The starting design is a nanobody directed at a carph-isopro domain-containing protein from an unclassified Bradyrhizobium.

Target sequence: MVQTSVPDMITSDSLIDALGGTKFVAAKLGVSPSTVSCWRERGIPSARWLAIVELASELGVEGVTLDALARLGGRA

Starting nanobody: QVQLQESGGGLVQAGGSLRLSCAASGGPLSRYNMAWFRQAPGKAREFAAGIAAFGGRTDYEDSVKGRFTISRDNAKNTMYLQMNSLKPEDTAVYYCAAVLSILTTGLGREERYKYWGKGTQVTVSS

This is the structural model for those sequences.
Amino acid sequence: MVQTSVPDMITSDSLIDALGGTKFVAAKLGVSPSTVSCWRERGIPSARWLAIVELASELGVEGVTLDALARLGGRA
Amino acid sequence: QVQLQESGGGLVQAGGSLRLSCAASGGPLSRYNMAWFRQAPGKAREFAAGIAAFGGRTDYEDSVKGRFTISRDNAKNTMYLQMNSLKPEDTAVYYCAAVLSILTTGLGREERYKYWGKGTQVTVSS
């Protein structure tokens, strides 16, 4: 039995790192690096979520689903 | 793409200590969930300890809690398992394992790990 004292949460910042970092993600999605840097703090726009899931699948990054992205975007 | 190499195994007396290392090449370990699994003679391979890529969460199998400590040095691209108060039942081949993942739970689920070392033998004599 495993119990944490604080719920584990992913962030847009950690997701961008897992996908290979700002410059790499920007090149893959055809956006500027400054756009991706903004995503680290403000979250990834929902219009981009499918592309992010596809990129994660290509890279073999486990856990990146539309549901996971929705949970990131569901915060106030 | 990621290759893992264990070291530090050997023969040690009960009550002793040993530190295993898992050096990685082909990618930065900071992006990987990592774990140690062990396989005792005649038994299925089982989870011993894991560490998440993000948040630094660790998890341990109950029989090693308080005796084993998993850690990671991202500058050296190496994961460690400090094993103290060793018992004969800790005798096993120890494997390091890695997967590129944003999950911070389920570290003990063997089927999630994509990259595996060849293992290092730990033998604890009574």

Every structure and change in binding described here is computed, and none is measured. Residues are numbered sequentially along each chain, without an antibody numbering scheme.

The nanobody's CDR3 lies along a target loop running from Val61 to Val64, making backbone hydrogen bonds with Glu62 and also reaching target Ile10. CDR1 and CDR2 meet the target helix that carries Ser14, Asp17 and Ala18, while binder Arg57 forms a salt bridge with target Asp8. Each mutant is built on the best design so far, called the baseline, and compared with it.

## Mutant 1: positions 29, 30, 55 and 103

This mutant changes leucine 29 to isoleucine, serine 30 to arginine, glycine 55 to threonine and leucine 103 to aspartate. Of the original residues, only Leu103 has steady contacts, resting on target Glu62 and Gly63.

Predicted binding is about the same, so the baseline stays. The mutant cannot be placed reliably on the target, and the substitutions could be either neutral or offsetting.

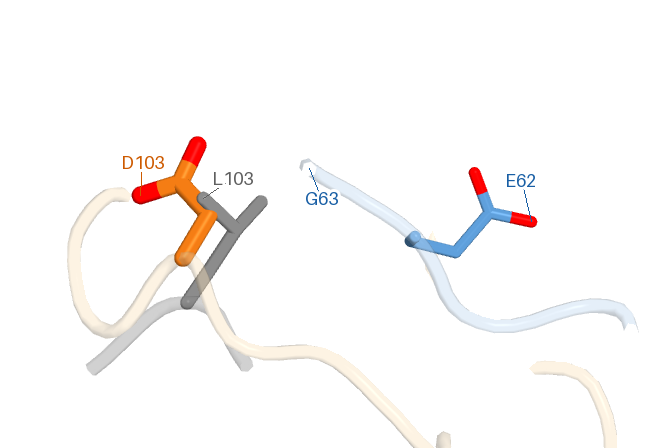
Leucine 103 to aspartate beside target Glu62 and Gly63, with the old side chain gray, the new one orange and target residues blue. Throughout, dashed lines are the polar contacts of just the one model drawn; a bond that most other predictions lack is treated as absent in the text.

## Mutant 2: position 102

Changing isoleucine 102 to arginine replaces a side chain nestled against target Ile10, Gly63 and Val64, at a position whose backbone bonds to Glu62.

The result is a poorer predicted binder with an uncertain pose. A long, charged side chain probably suits this nonpolar patch badly.

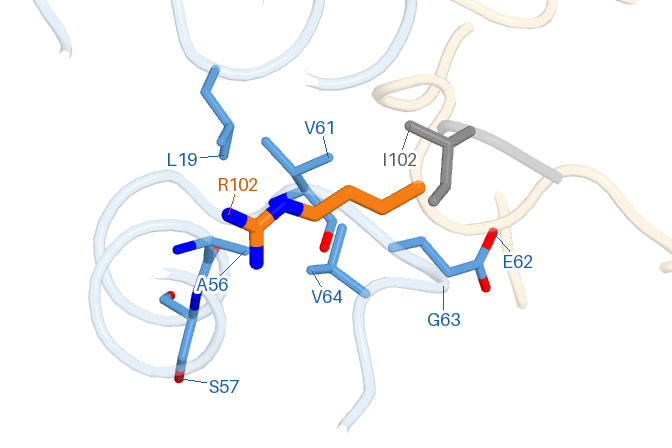
Isoleucine 102 to arginine, laid onto the earlier design's pose, near target Leu19 and Val61 to Val64.

## Mutant 3: positions 31, 54, 101 and 112

The substitutions are arginine 31 to tyrosine, phenylalanine 54 to tryptophan, serine 101 to aspartate and arginine 112 to aspartate. Arg31 hydrogen-bonds to the backbone of target Asp17 and Ala18, Phe54 lies on Ser14 and Ala18, and Ser101 and Arg112 both engage target Glu62.

Predicted binding is weaker, and no dependable pose emerges. The aspartates may repel Glu62, though no single substitution can be blamed.

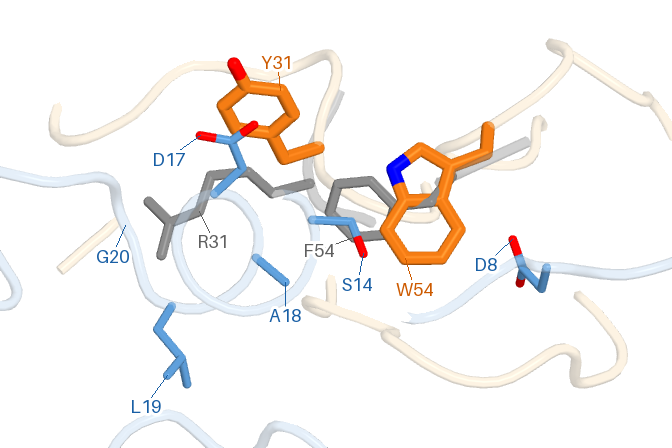
Phenylalanine 54 to tryptophan and arginine 31 to tyrosine, near target Ser14, Asp17 and Ala18.

## Mutant 4: position 31

Arginine 31 to histidine alters only the residue that bonds to the target backbone at Asp17 and Ala18.

This is a poorer predicted binder. Its contacts are unresolved, but histidine may be too short to reach the same backbone oxygens.

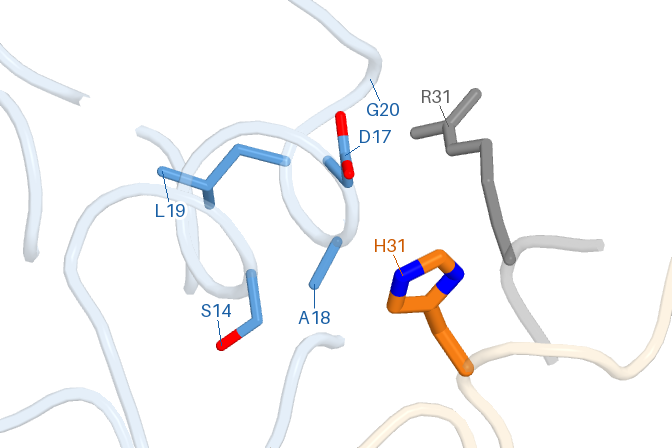
Arginine 31 to histidine, with target Ser14 and Asp17 to Gly20.

## Mutant 5: position 31

Arginine 31 to phenylalanine puts a nonpolar ring in place of that same partner of target Asp17 and Ala18.

Predicted binding weakens, with no clear placement. Phenylalanine cannot donate side-chain hydrogen bonds, and together with histidine it suggests that arginine's reach and positive charge matter here.

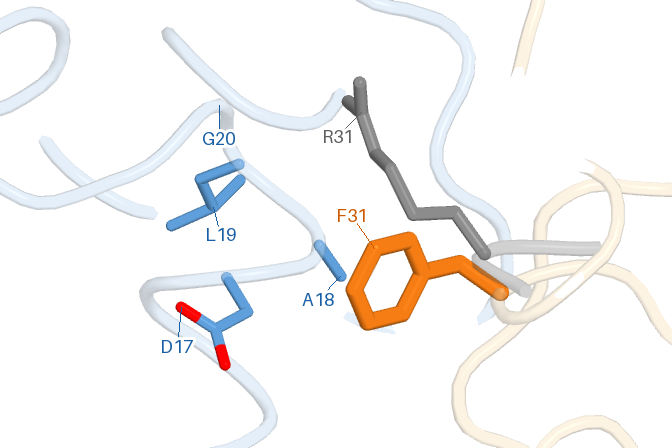
Arginine 31 to phenylalanine, with target Asp17 to Gly20.

## Mutant 6: position 101

Serine 101 to proline replaces a small residue that touches target Glu62 and hydrogen-bonds to it.

The mutant is a poorer predicted binder, and its pose is in doubt. Proline lacks both the hydroxyl and the backbone NH, and it may also distort CDR3.

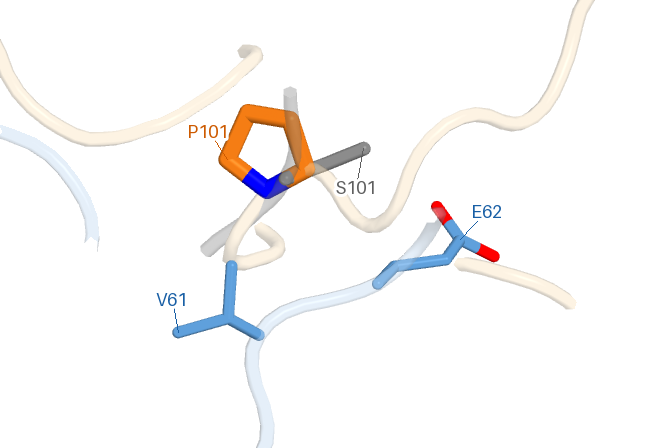
Serine 101 to proline, laid onto the earlier design's pose, beside target Val61 and Glu62.

## Mutant 7: position 112

Arginine 112 to leucine changes a residue that leans on target Glu62 and forms a salt bridge with it.

Predicted binding is weaker. There is no trustworthy pose to inspect, but loss of the charge pair is a plausible cause.

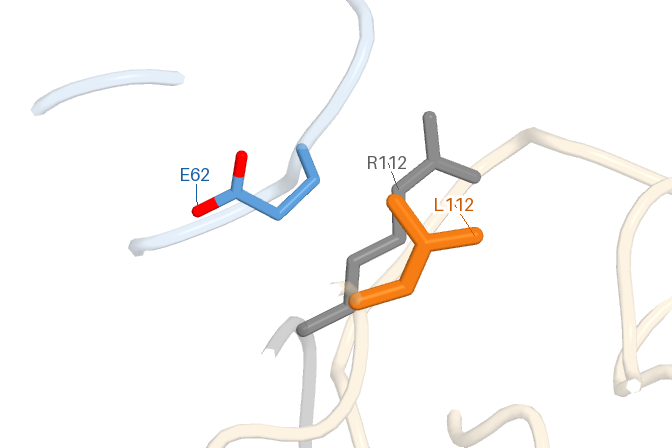
Arginine 112 to leucine, with target Glu62.

## Mutant 8: position 105

Threonine 105 to serine removes a methyl group from a CDR3 residue with no consistent target contact.

Predicted binding is stronger, and this mutant becomes the baseline. Ser105 makes no steady contact either, so the contacts do not explain the gain.

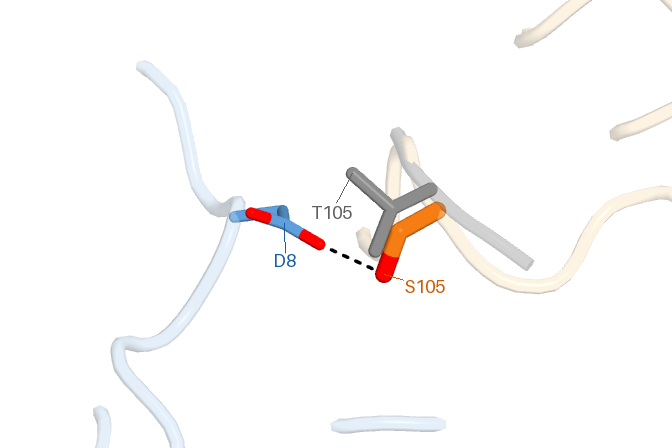
Threonine 105 to serine, with target Asp8.

## Mutant 9: positions 55, 100, 103 and 104

This mutant combines glycine 55 to threonine, leucine 100 to arginine, leucine 103 to lysine and threonine 104 to isoleucine. Gly55 has no regular partner. Leu100 rests on target Val61 and pairs its backbone with Glu62, Leu103 lies on Glu62 and Gly63, and Thr104 hydrogen-bonds to the backbone of target Asp8.

It is a better predicted binder, and all four substitutions carry forward. Arg100 keeps leucine's contacts and adds hydrogen bonds to the backbone of target Ala18 and Leu59. Ile104 pairs its backbone with Asp8 and packs against target Met9 and Ile10. Lys103 only grazes Asp8 and Met9, and Thr55 remains unengaged.

Elsewhere, binder Ile102 gains a backbone hydrogen bond with Ile10, and Phe54 reaches Asp17. Ser101 shifts its bond to the backbone of Glu62, while Arg112 loses hold of that glutamate. A closer fit along target Asp8 to Ile10 may outweigh the losses, but the credit belongs to the group.

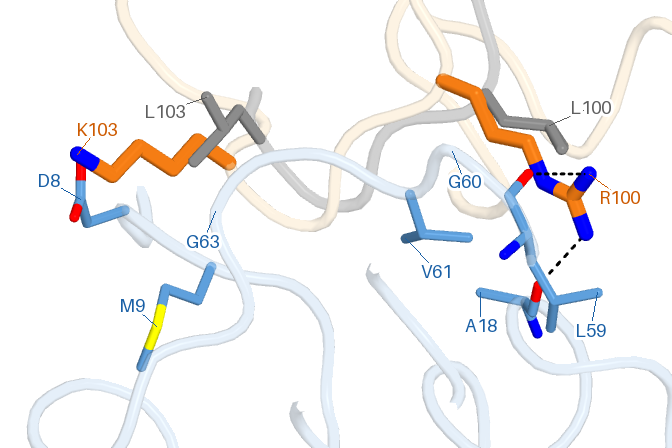
Leucine 100 to arginine and leucine 103 to lysine, among target Asp8, Met9, Ala18, Leu59 and Val61.

## Mutant 10: position 102

Isoleucine 102 to leucine moves a branch in the side chain that sits against target Ile10, Gly63 and Val64. The backbone here bonds to both Ile10 and Glu62.

Predicted binding is far weaker, and the pose becomes unreliable. Since leucine is similarly sized and also nonpolar, the site probably depends on isoleucine's shape, whose branch near the backbone also favors an extended chain.

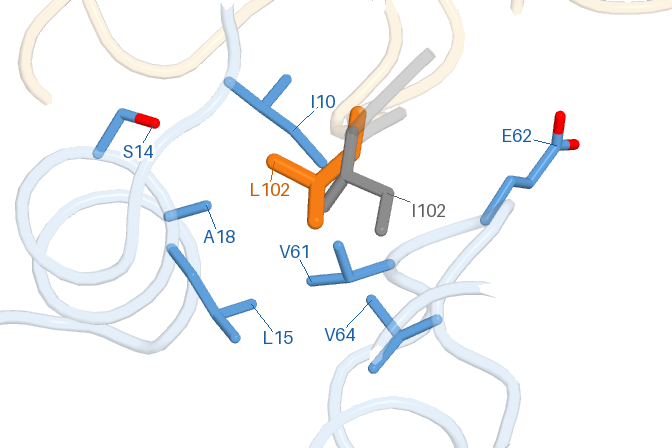
Isoleucine 102 to leucine, near target Ile10, Leu15, Glu62 and Val64.

## Mutant 11: position 30

Serine 30 to arginine adds a charge at a CDR1 position with no lasting target contact.

The mutant is a better predicted binder and takes over as the baseline. Arg30 has no steady contact at this stage, so attraction to the acidic target is only a possible explanation. The same substitution was part of mutant 1, showing that an unchanged result for a group need not rule out its members.

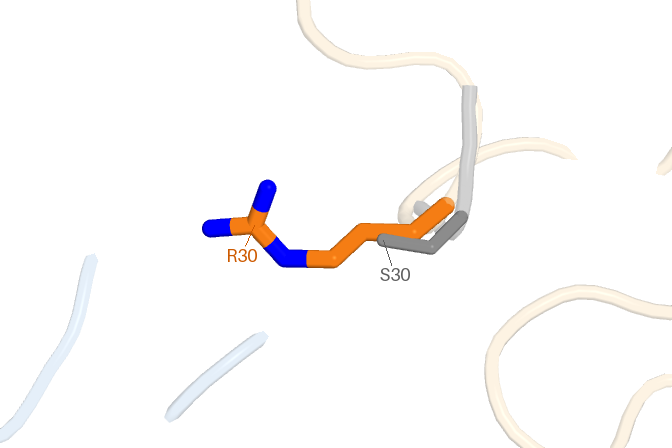
Serine 30 to arginine, with no target residue close enough to draw.

## Mutant 12: positions 31, 54, 57 and 100

Here the substitutions are arginine 31 to tyrosine, phenylalanine 54 to asparagine, arginine 57 to serine and arginine 100 to isoleucine. In the baseline, Arg31 bonds to the backbone of target Asp17, and Phe54 covers Ile10, Ser14, Asp17 and Ala18. Arg57 touches target Val6, and Arg100 engages Ala18, Leu59, Val61 and Glu62.

Predicted binding is much weaker, without a dependable pose. Removing an aromatic surface and several arginines probably costs packing, hydrogen bonds and charge attraction, in unknown shares.

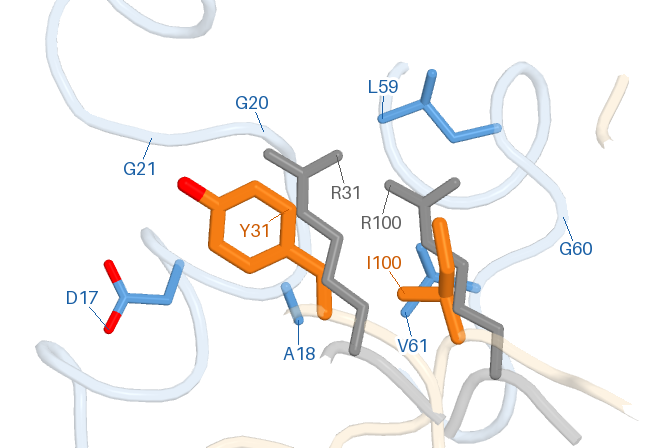
Arginine 100 to isoleucine and arginine 31 to tyrosine, near target Asp17, Ala18, Leu59 and Val61.

## Mutant 13: positions 53, 54, 102 and 104

This mutant changes alanine 53 to valine, phenylalanine 54 to tyrosine, isoleucine 102 to tyrosine and isoleucine 104 to serine. All the original residues meet target Ile10, although Ala53 only brushes it.

A far poorer predicted binder results, and its placement is uncertain. The larger side chains may crowd Ile10 while serine leaves a gap, but these effects cannot be separated.

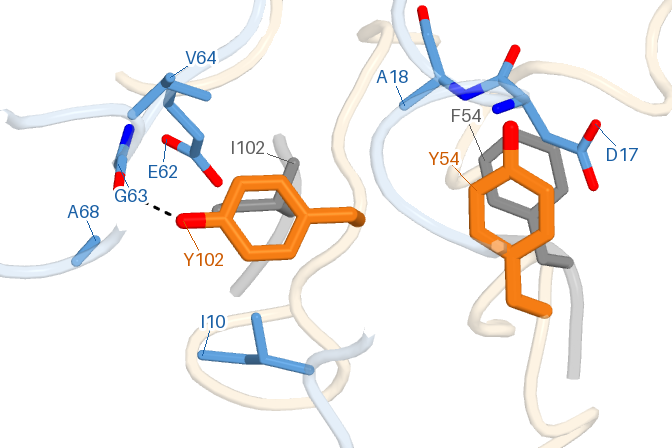
Isoleucine 102 to tyrosine and phenylalanine 54 to tyrosine, near target Ile10, Asp17, Ala18 and Val64.

## Mutant 14: position 53

Alanine 53 to serine adds a hydroxyl to the CDR2 residue that lightly touches target Ile10.

Predicted binding is far stronger, and Ser53 joins the baseline. It still only skims Ile10, but binder Ser101 regains its hydrogen bond to the side chain of target Glu62, and Arg112 recovers its salt bridge there. The benefit may be indirect, through the way the binding loops settle.

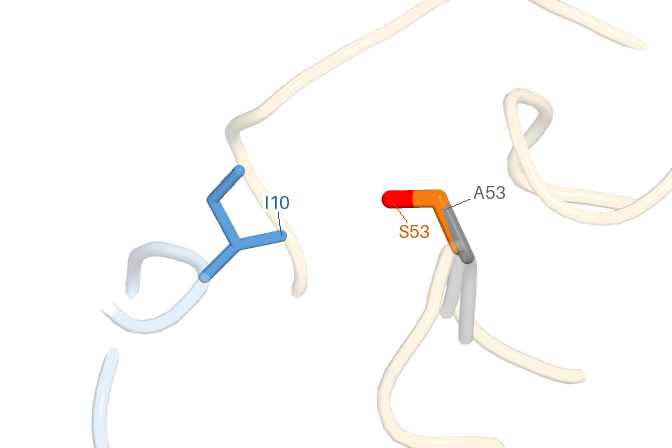
Alanine 53 to serine, beside target Ile10.

## Mutant 15: position 104

Isoleucine 104 to threonine restores the starting residue. Ile104 lies along target Asp8, Met9 and Ile10 and shares a backbone hydrogen bond with Asp8.

This is a much poorer predicted binder. Thr104 keeps only the packing against Asp8, and target Ile10 also loses its contact with binder Phe54 and its backbone bond with Ile102. A salt bridge gained between binder Arg57 and Asp8 does not compensate. Isoleucine's nonpolar bulk seems to hold this target loop in place for neighboring contacts.

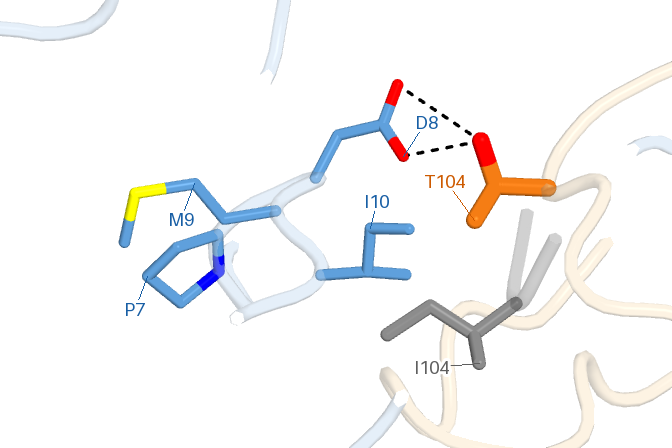
Isoleucine 104 to threonine, with target Pro7 to Ile10.

## Mutant 16: position 104

Isoleucine 104 to methionine offers a flexible nonpolar side chain to the same stretch, target Asp8 to Ile10.

Predicted binding is again far weaker. Met104 touches Asp8 and Ile10 but loses Met9 and the backbone bond. Binder Ile102 gains target Leu15, yet its backbone bond to Ile10 disappears, as does Phe54's contact there. Nonpolar character apparently needs to come with isoleucine's shape.

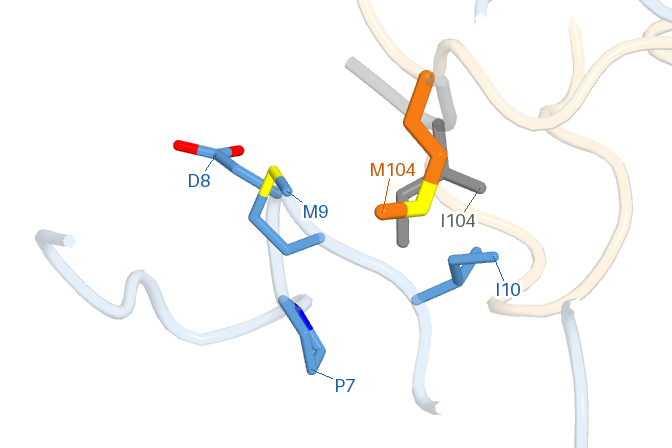
Isoleucine 104 to methionine, with target Pro7 to Ile10.

## Mutant 17: position 101

Serine 101 to lysine replaces a residue that now hydrogen-bonds to both the backbone and side chain of target Glu62.

The mutant is a far poorer predicted binder, with no reliable pose. Although lysine's charge complements glutamate, this result and the proline one suggest that the site prefers a small hydrogen-bonding group.

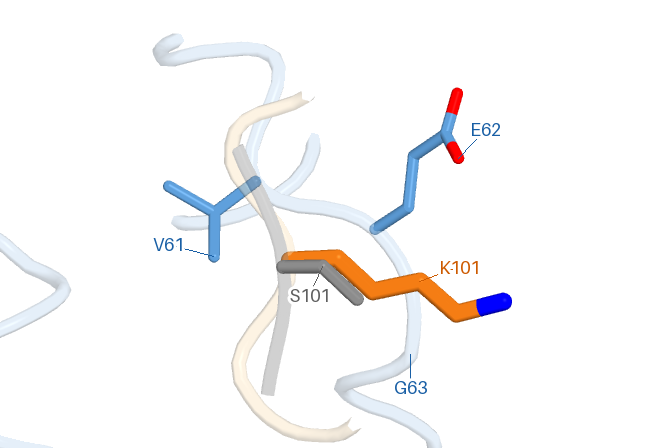
Serine 101 to lysine, with target Val61, Glu62 and Gly63.

## Mutant 18: positions 53, 57, 100 and 104

The substitutions are serine 53 to alanine, arginine 57 to serine, arginine 100 to leucine and isoleucine 104 to threonine. Ser53 grazes target Ile10, and Arg57 grazes Val6 and Pro7. Arg100 engages target Ala18, Val61 and Glu62, while Ile104 covers Asp8 to Ile10.

Predicted binding is much weaker. Ala53 and Ser57 have no steady contacts, Leu100 lacks the bond to Ala18, and Thr104 only brushes Pro7 and Asp8, although binder Arg112 gains packing against Glu62. Given mutant 15, threonine could account for much of the drop.

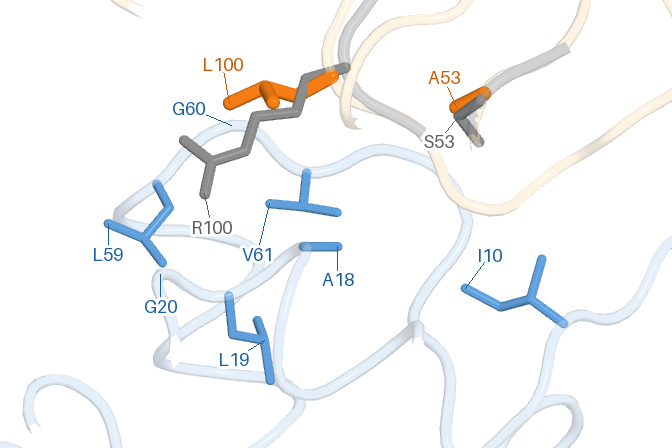
Arginine 100 to leucine and serine 53 to alanine, near target Ile10, Ala18, Leu59 and Val61.

## What this target wants from a binder

The best design is mutant 14, a far better predicted binder than the start, with a confidently modelled interface. It carries Arg30, Ser53, Thr55, Arg100, Lys103, Ile104 and Ser105.

Final nanobody: QVQLQESGGGLVQAGGSLRLSCAASGGPLRRYNMAWFRQAPGKAREFAAGIASFTGRTDYEDSVKGRFTISRDNAKNTMYLQMNSLKPEDTAVYYCAAVRSIKISGLGREERYKYWGKGTQVTVSS

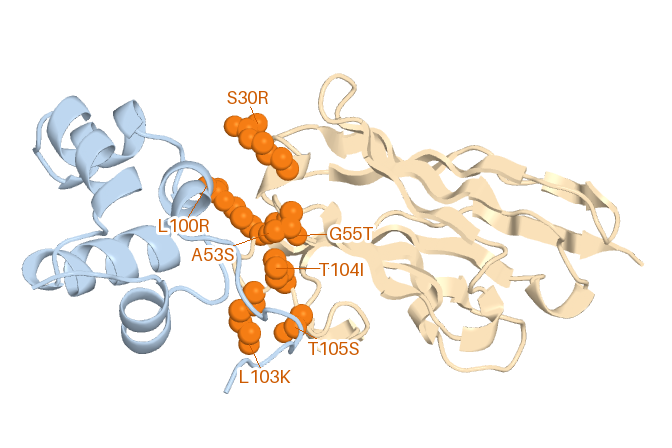
The whole final complex, with the target pale blue, the binder pale orange and side chains that differ from the start as orange spheres.

The predictions favor a CDR3 whose backbone hydrogen-bonds to target Asp8 and Ile10 in one loop and Glu62 in another. Isoleucine is preferred at binder positions 102 and 104, where it joins the ring of Phe54 around target Ile10. Serine is favored at 53 despite making little direct contact.

Around this core, the predictions favor hydrogen-bond donors and positive charges. Binder Ser101 and Arg112 hold target Glu62, and Arg100 lies across Val61 to reach the backbone of Ala18. In the final model, Arg30 and Arg31 both form salt bridges with target Asp17, and Arg31 also bonds to its backbone.

The models argue against rings at 31, proline or lysine at 101, leucine at 112, a charged side chain at 102 and a small polar one at 104. Even conservative changes, such as leucine at 102 or methionine at 104, make predicted binding far weaker.